Target, a bacterial ferritin/DPS domain-containing protein: MKPIACDLPYPMLDNLVADVRTGQILSFAYATVNGELTAVLQYAYQNFLLQTADEQTAEILMGISMTEMHHFKLLGTTMYKLGVTPTVTQRPGGNVPYNSGCVSQSTNIQKMLMDDLKSELNAIAEYKKMLMVMRNEQVEALVERIILDEQLHVETLKQLMTSAKSN

Starting nanobody, numbered sequentially along the chain: QVKLQQSGGGLVQPGGSLRLSCAASESPPGLNRMGWYRQAPGNQRELVATIIGFIIEIYADSVKGRFTISRDNAKNTVYLQMNNLEPGDTAVYYCNLRIYNPNGKYTHYWGQGTQVTVSS

Computed backbone of the complex, before any changes:
Amino acid sequence: MKPIACDLPYPMLDNLVADVRTGQILSFAYATVNGELTAVLQYAYQNFLLQTADEQTAEILMGISMTEMHHFKLLGTTMYKLGVTPTVTQRPGGNVPYNSGCVSQSTNIQKMLMDDLKSELNAIAEYKKMLMVMRNEQVEALVERIILDEQLHVETLKQLMTSAKSN
Amino acid sequence: QVKLQQSGGGLVQPGGSLRLSCAASESPPGLNRMGWYRQAPGNQRELVATIIGFIIEIYADSVKGRFTISRDNAKNTVYLQMNNLEPGDTAVYYCNLRIYNPNGKYTHYWGQGTQVTVSS
């Protein structure tokens, strides 16, 4: 089972200095409703449901989940290096814990793929907003690298949606 | 080192169009982005448009819907199509290439600048 990711290395951010503002910006993609944690769980759930009904689709969705887990790790690690504790909350700086209400749990494959595509497009839009306001080039490189994976996911989902219609 | 050669620009009436080009002397390695900044007299240099991964386009709000960035891999060239030009678009336009180095440092390359003047 292979992660669905672009063939480029992720930036190594070993020499980051504290930058709480940048860490707070990143937190909008971490464990919010449309963040990386939701993506991890949503794609994994879909894999579990589709393993016998559509094994090829199930494997691809798990490959995406693995990439989203890597993004979640990169964001959490980077937030902590920047001085922001990566608590698992739905809102940046808030007290609302993450819960399963964030995750689309459809049992219909066409609805699954539509929800996934919408979520990926929303993630890309959020990362673009970050790049417009972020003033930390080291962290910008991380966001630039992640958004390439999200675009690959959009393309992958569109292909899956075409195949699902034929069935 | 990578050299950026710009072409295009000039004088145009309001509502007109121009296309800027920026050719890189070699294919940029790894994670990189290319785009344009502009600087009017007395102002700071500002982002106009940038492209990541040949498909992720980011535009300043002031140019959305009027400008389009694109990239040709075979020619190592990035283009800025500028439509419905306004006097406020008058500036020197600079091509920028930003390359991420694995040691966490960035290298910026800049083109020589191209004057764009929008006046009646």
């Amino acid at each position: 089972m292979k992660p669905i990711a672009c063939d480029l290395p992720y930036p190594m951010l070993d020499n980051l200095v504290a930058d709480v503002r940048t860490g707070q910006i990143l937190s909008f993609a971490y464990a919010t409703v449309n963040g990386e944690l939701t993506a991890v769980l949503q794609y994994a759930y879909q894999n579990f449901l589709l393993q016998t009904a559509d094994e090829q689709t199930a494997e691809i969705l798990m490959g995406i989940s693995m990439t989203e887990m890597h993004h979640f790790k990169l964001l959490g690690t980077t937030m902590y290096k920047l001085g922001v504790t990566p608590t698992v909350t739905q809102r940046p700086g808030g007290n609302v814990p993450y819960n399963s209400g964030c995750v689309s749990q459809s049992t219909n494959i066409q609805k699954m793929l539509m929800d996934d595509l919408k979520s990926e497009l929303n993630a890309i839009a959020e990362y673009k907003k970050m790049l417009m306001v972020m003033r930390n080039e080291q962290v910008e490189a991380l966001v630039e690298r992640i958004i390439l994976d999200e675009q690959l996911h959009v393309e992958t989902l569109k292909q899956l949606m075409t195949s699902a219609k034929s069935n | 080192q990578v050299k950026l050669q710009q072409s295009g620009g000039g004088l145009v009436q309001p509502g007109g169009s121009l296309r800027l080009s920026c050719a890189a002397s070699e294919s940029p390695p790894g994670l990189n982005r290319m785009g344009w900044y502009r600087q009017a007299p007395g102002n700071q240099r500002e982002l106009v448009a940038t492209i990541i991964g040949f498909i992720i386009e980011i535009y300043a709000d002031s140019v959305k819907g009027r400008f389009t960035i694109s990239r040709d891999n075979a020619k190592n060239t990035v283009y800025l199509q500028m439509n419905n030009l306004e006097p406020g678009d008058t500036a020197v336009y600079y091509c920028n290439l930003r390359i991420y180095n694995p040691n966490g440092k960035y290298t910026h390359y800049w083109g020589q600048g191209t004057q764009v003047t929008v006046s009646s």

All structures and outcomes described here were computed rather than measured, and real binding may differ.

## Variant 1: position 53

With G to Q at position 53, predicted binding improved relative to the starting design. In CDR2, G53 had only grazed target L148, whereas Q53 rested against both L148 and L8. The added side chain probably covered exposed hydrophobic surface, although binder I55 lost its contact with target Q151. This variant became the parent.

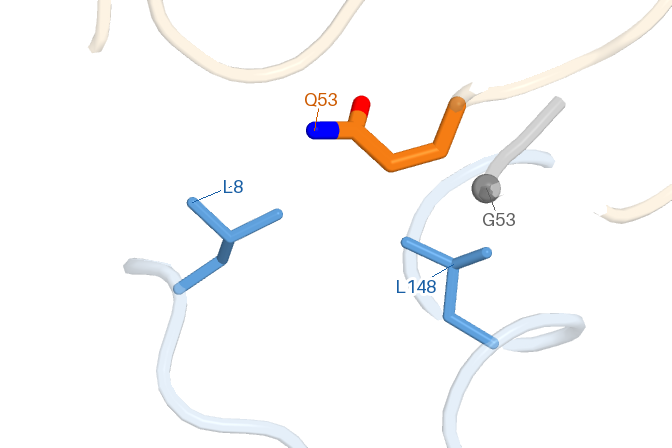
G to Q at position 53 near target L8 and L148, with the old side chain gray, the new one orange and target residues blue. In every panel, a dashed line is a polar contact in that particular model; a bond that most other predictions lack is treated as absent in the text.

## Variant 2: position 33

In the presence of R to T at position 33, modelled binding appeared essentially unaffected. R33, in CDR1, had formed salt bridges with target E140 and E144, while T33 hydrogen-bonded to E144. A neutral hydrogen-bond donor apparently served about as well as a positive charge. The parent was retained.

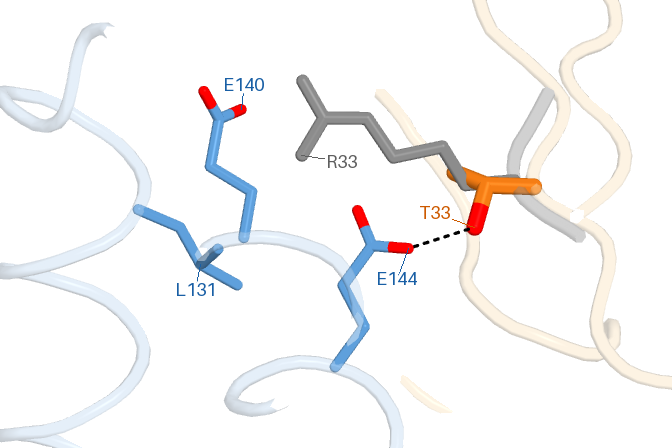
R to T at position 33, with target L131, E140 and E144.

## Variant 3: positions 53 and 58

Q to F at position 53, with I to E at position 58, brought a large predicted loss of affinity. In the parent, Q53 touched target L8 and L148, and I58 lay against target K128, L131 and M132. The variant could not be placed reliably. A carboxylate may have suited the largely nonpolar site of I58 poorly, but the two CDR2 changes could not be separated. Both were discarded.

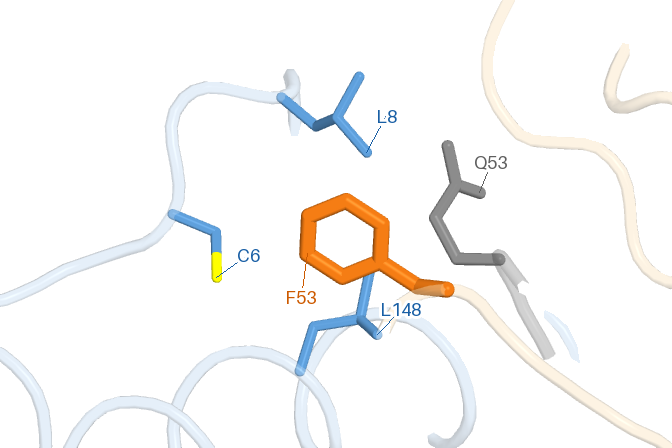
Q to F at position 53, overlaid on the parent's pose, with target C6, L8 and L148.

## Variant 4: positions 31 and 52

With L to V at position 31 and I to T at position 52, predicted binding deteriorated sharply. In CDR1, L31 had contacted target A141 and R145, whereas V31 met E144 and R145. In CDR2, T52 kept little of the packing of I52 against target E144.

The binder shifted, bringing its F54 onto target E144, I147 and L148, while binder L47, Q53 and I56 lost contact with target M132, L148 and I147, respectively. The smaller side chains may have failed to support the original fit, and neither was kept.

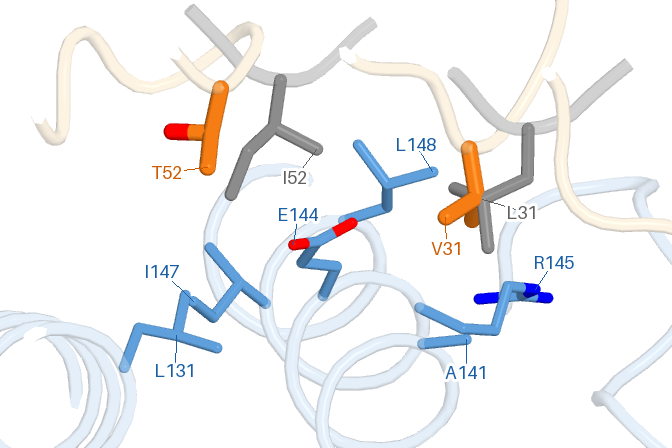
L to V at position 31 and I to T at position 52, with target A141, E144, R145 and L148.

## Variant 5: position 100

In the presence of Y to M at position 100, modelled binding appeared diminished. Like Y100, the new CDR3 residue lay against target P11 and A141, but it lacked the hydrogen bond to the backbone of target M12. Either that bond or the rigid aromatic ring could have mattered. The parent was unchanged.

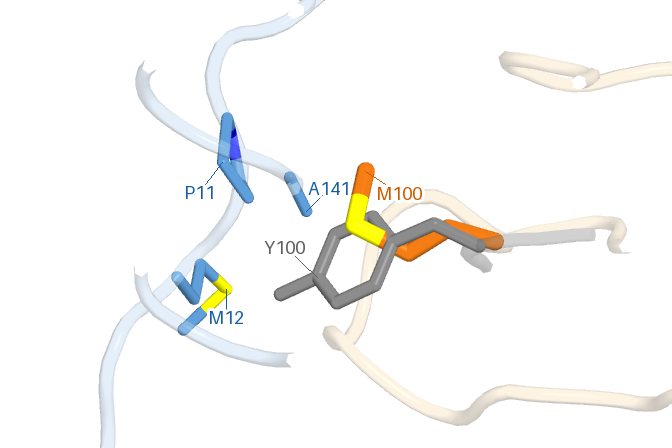
Y to M at position 100, with target P11, M12 and A141.

## Variant 6: position 98

R to I at position 98 had little predicted effect on affinity. R98, in CDR3, had formed salt bridges with target E137, E140 and E144, whereas I98 only brushed E137. Binder R33 also lost its bridge to target E140.

Binder Y100 left target P11 and M12 to pack against and hydrogen-bond with E144, and binder P102 gained a backbone hydrogen bond with target M12. This rearrangement may have offset the losses. The change was not adopted.

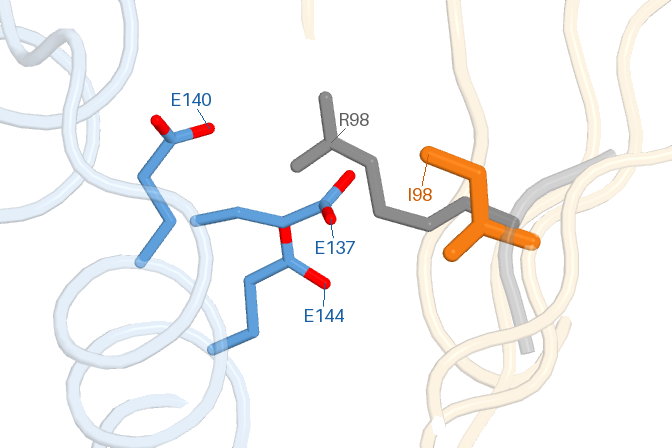
R to I at position 98, with target E137, E140 and E144.

## Variant 7: positions 31 and 58

With L to F at position 31 and I to V at position 58, predicted binding fell far below that of the parent. F31 contacted target E144, R145 and L148 instead of A141 and R145. V58 still reached target K128 and M132, but not L131. Either a poorly accommodated ring or thinner hydrophobic packing could have been responsible, and both changes were dropped.

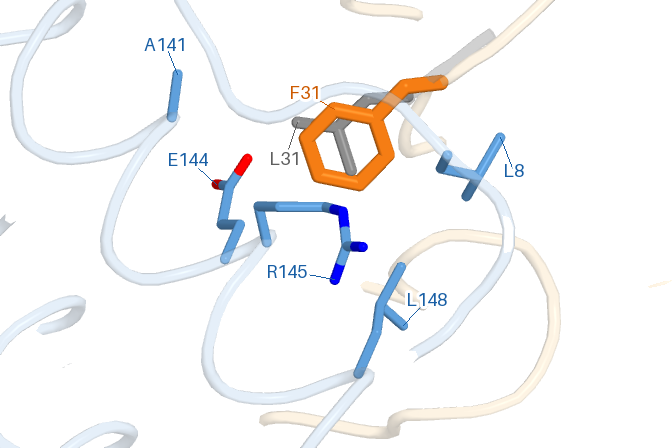
L to F at position 31, with target A141, E144, R145 and L148.

## Variant 8: positions 52 and 57

In the presence of I to K at position 52 and E to Q at position 57, modelled binding appeared greatly diminished. I52 had rested on target E144, and E57 had made a backbone hydrogen bond with target K128. No dependable binding arrangement emerged, so the contacts could not explain the result. Lysine may have been hard to bury, despite the nearby glutamate. The parent was retained.

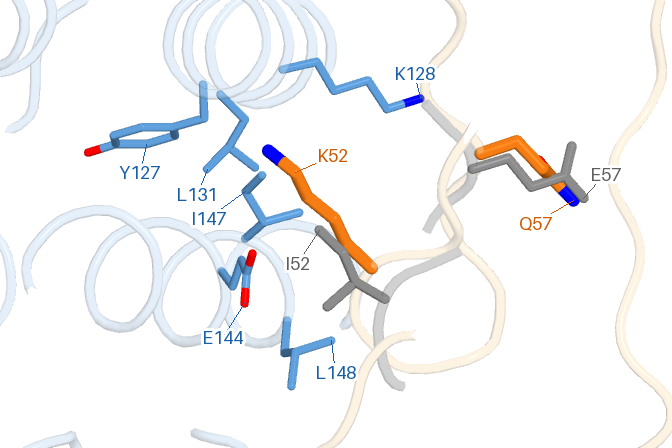
I to K at position 52 and E to Q at position 57, overlaid on the parent's pose, with target K128, L131 and E144.

## Variant 9: position 31

L to D at position 31 alone caused a large predicted loss of affinity. L31 had packed against target A141 and R145, and the variant's placement was uncertain. Aspartate might have paired with R145, but it removed nonpolar surface and put a negative charge near target E144, both plausible costs. It was discarded.

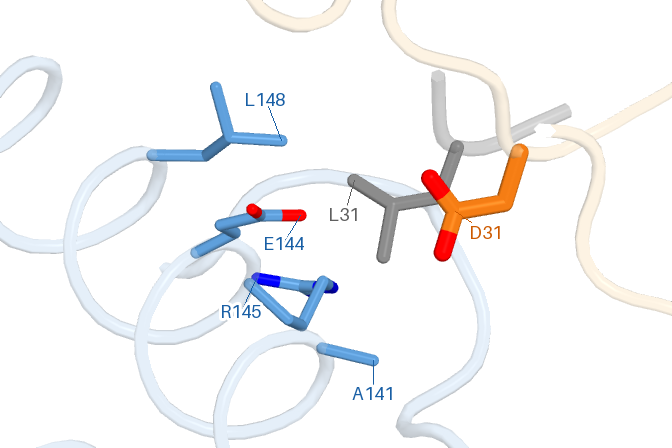
L to D at position 31, with target A141, E144, R145 and L148.

## Variant 10: positions 33 and 106

With R to E at position 33 and Y to S at position 106, predicted binding deteriorated markedly. Where R33 had paired with target E140 and E144, E33 placed a like charge beside E144. In CDR3, S106 retained little of the contact of Y106 with target E137.

Binder R98 lost its salt bridge to target E144, and binder I58 left target M132. Binder Y100 moved from target P11 to E144, and binder P102 gained a backbone hydrogen bond with target M12. Repulsion and lost packing may both have contributed. Neither change was kept.

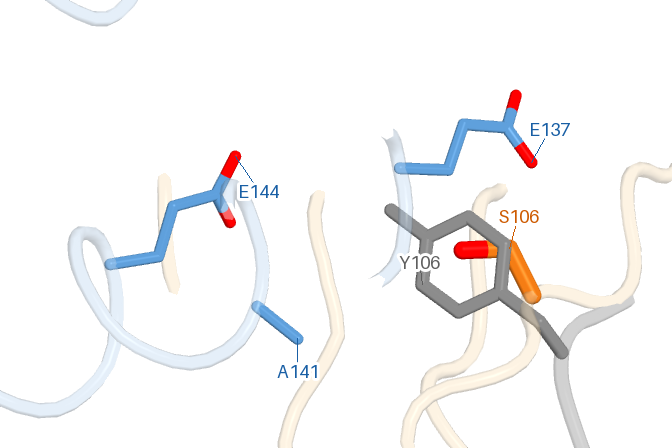
Y to S at position 106, with target E137, A141 and E144.

## Variant 11: position 106

In the presence of Y to L at position 106, modelled binding appeared about the same. L106 preserved the packing against target E137 and also reached Q138. This suggested that a sizeable nonpolar side chain sufficed without an aromatic ring. The parent kept Y106.

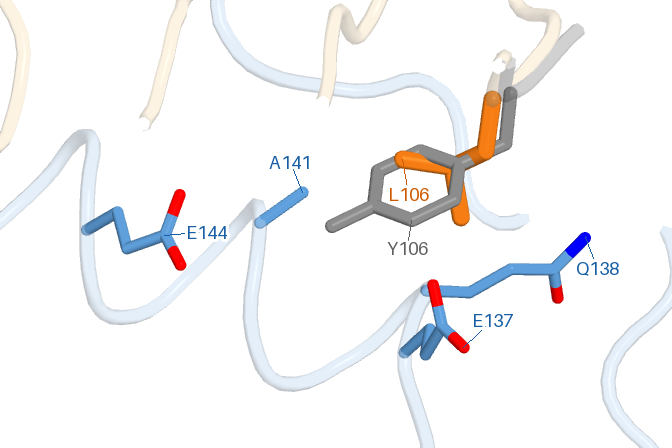
Y to L at position 106, with target E137, Q138, A141 and E144.

## Variant 12: positions 31 and 100

L to F at position 31, combined with Y to L at position 100, lowered predicted affinity greatly. F31 again left target A141 and reached E144 and L148. L100 only skimmed target P11 and A141, without the hydrogen bond to M12.

Binder R33 and R98 lost their salt bridges to target E140 and E144, respectively. Binder Y106 moved from target E137 to E144, and binder K105 met target Q138. The disturbance could not be assigned to either change, and both were dropped.

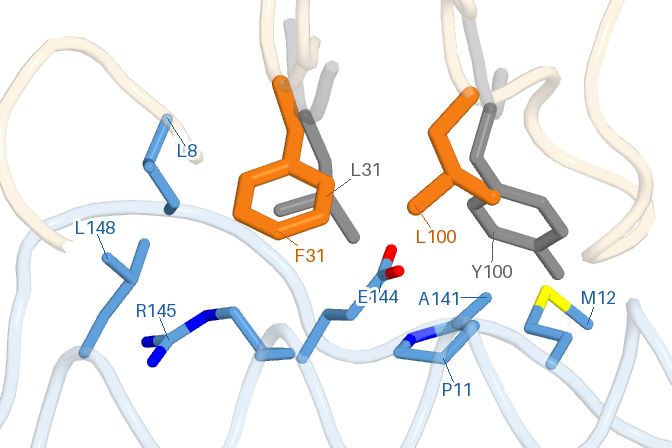
L to F at position 31 and Y to L at position 100, with target P11, M12, A141, R145 and L148.

## Variant 13: positions 100 and 102

With Y to F at position 100 and P to V at position 102, predicted binding weakened. F100 kept the packing on target P11 and A141 but could not hydrogen-bond to M12. P102 had rested on target P9, whereas V102 made no persistent contact. Removing proline may also have loosened CDR3. The parent was unchanged.

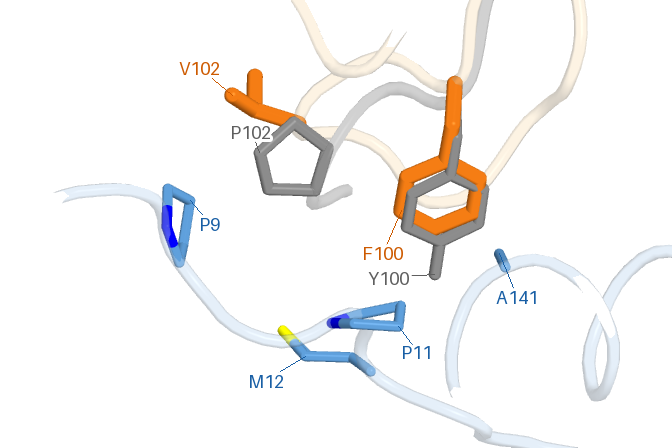
Y to F at position 100 and P to V at position 102, with target P9, P11, M12 and A141.

## Variant 14: position 98

In the presence of R to Y at position 98, modelled binding appeared reduced. The salt bridges to target E137, E140 and E144 gave way to a hydrogen bond with the E137 backbone and packing on E144, which binder R33 now also leaned against. Because isoleucine had been tolerated, lost charge alone was an unlikely explanation. The bulky ring may have prevented a compensating rearrangement. R98 was retained.

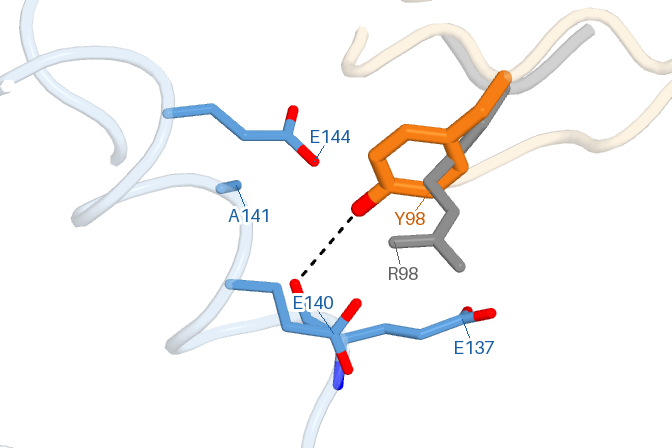
R to Y at position 98, with target E137, E140, A141 and E144.

## Variant 15: positions 56 and 58

I to T at position 56, with I to D at position 58, produced a steep drop in predicted affinity. In CDR2, I56 had covered target I147 and Q151, and I58 had covered target K128, L131 and M132. The variant had no reliable placement, possibly because both changes put polar groups against largely nonpolar surface. Neither was carried forward.

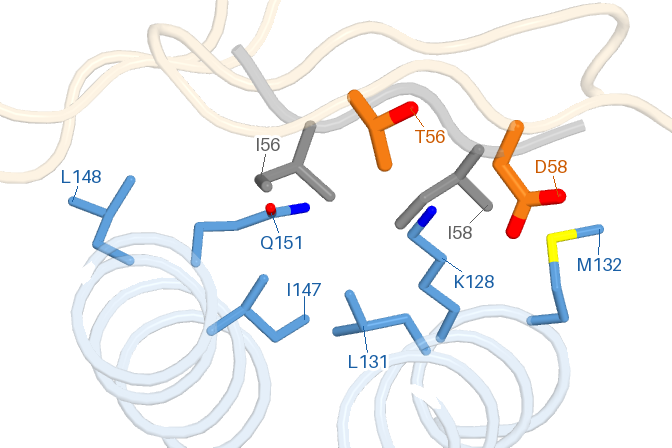
I to T at position 56 and I to D at position 58, with target K128, L131, M132, I147 and Q151.

## Variant 16: positions 52 and 57

With I to F at position 52 and E to Q at position 57, predicted binding deteriorated severely. F52 kept contact with target E144 and added L148, and Q57 preserved the backbone hydrogen bond with target K128. Binder I56 moved from target Q151 to L148. These modest differences did not explain so large a loss. The parent was retained.

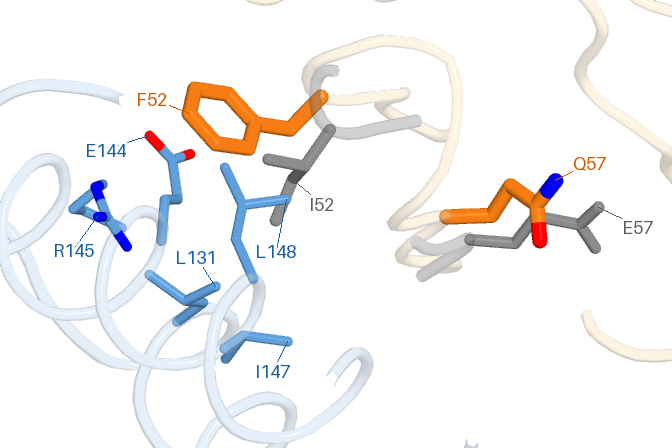
I to F at position 52 and E to Q at position 57, with target L131, E144, I147 and L148.

## Variant 17: position 100

In the presence of Y to F at position 100 alone, modelled binding appeared largely unaffected. F100 packed on target P11 and A141 without the hydrogen bond to M12. Given the loss with methionine, the ring seemed to matter more than the hydroxyl. The result also implicated the replacement of binder P102 in variant 13. The parent kept Y100.

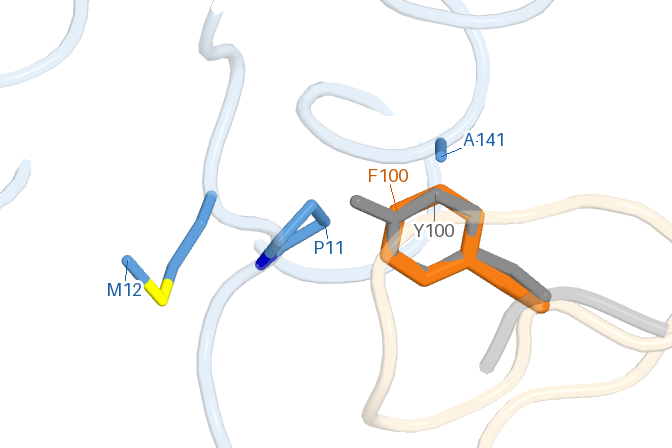
Y to F at position 100, with target P11, M12 and A141.

## Variant 18: positions 53 and 56

Q to N at position 53, with I to V at position 56, raised predicted affinity. N53 kept contact with target L148 but not L8, and V56 still covered target I147 and Q151. Binder I52 and I55 both gained contact with target L148. The shorter side chains may have let CDR2 settle closer to the helix, although their separate contributions were unknown. Both were carried forward.

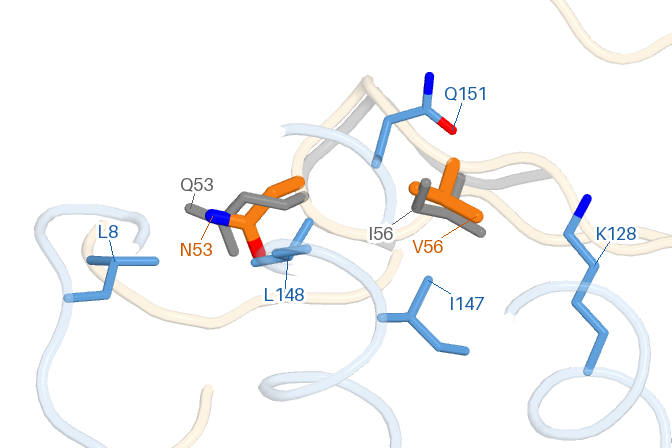
Q to N at position 53 and I to V at position 56, with target L8, I147, L148 and Q151.

## Final design and target preferences

Variant 18 was the best design overall, differing from the start by G to N at position 53 and I to V at position 56. Its interface was modelled with confidence, and its predicted binding was far better than that of the starting nanobody.

Final sequence: QVKLQQSGGGLVQPGGSLRLSCAASESPPGLNRMGWYRQAPGNQRELVATIINFIVEIYADSVKGRFTISRDNAKNTVYLQMNNLEPGDTAVYYCNLRIYNPNGKYTHYWGQGTQVTVSS

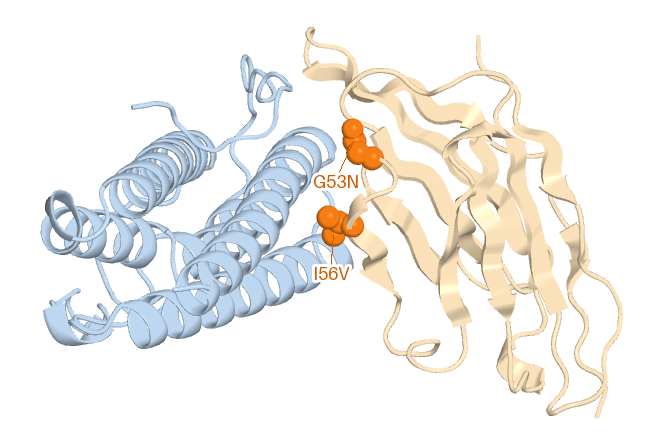
The final complex, with the target pale blue, the binder pale orange and side chains differing from the start as orange spheres.

The predictions favored close, mostly aliphatic packing against the target's helices. Binder I52, N53 and I55 gathered around target L148, with a modest amide preferred to glycine at position 53. Binder V56 covered target I147 and Q151, I58 and framework L47 met target M132, and L31 fitted against target A141, E144 and R145.

At the acidic patch of target E137, E140 and E144, the predictions favored arginine at binder positions 33 and 98, although threonine and isoleucine, respectively, were tolerated individually. Binder H108 added a hydrogen bond to target E137. The rest of CDR3 was best served by an aromatic ring at position 100 against target P11 and A141, a sizeable side chain such as tyrosine or leucine at 106, and probably proline at 102.

The predictions argued against aspartate at binder position 31, tyrosine at 98 and methionine at 100. Acidic residues at 33 or 58, other replacements of L31, and all tested replacements of I52 or E57 also accompanied large predicted losses, but only in paired changes, so the evidence against each was weaker.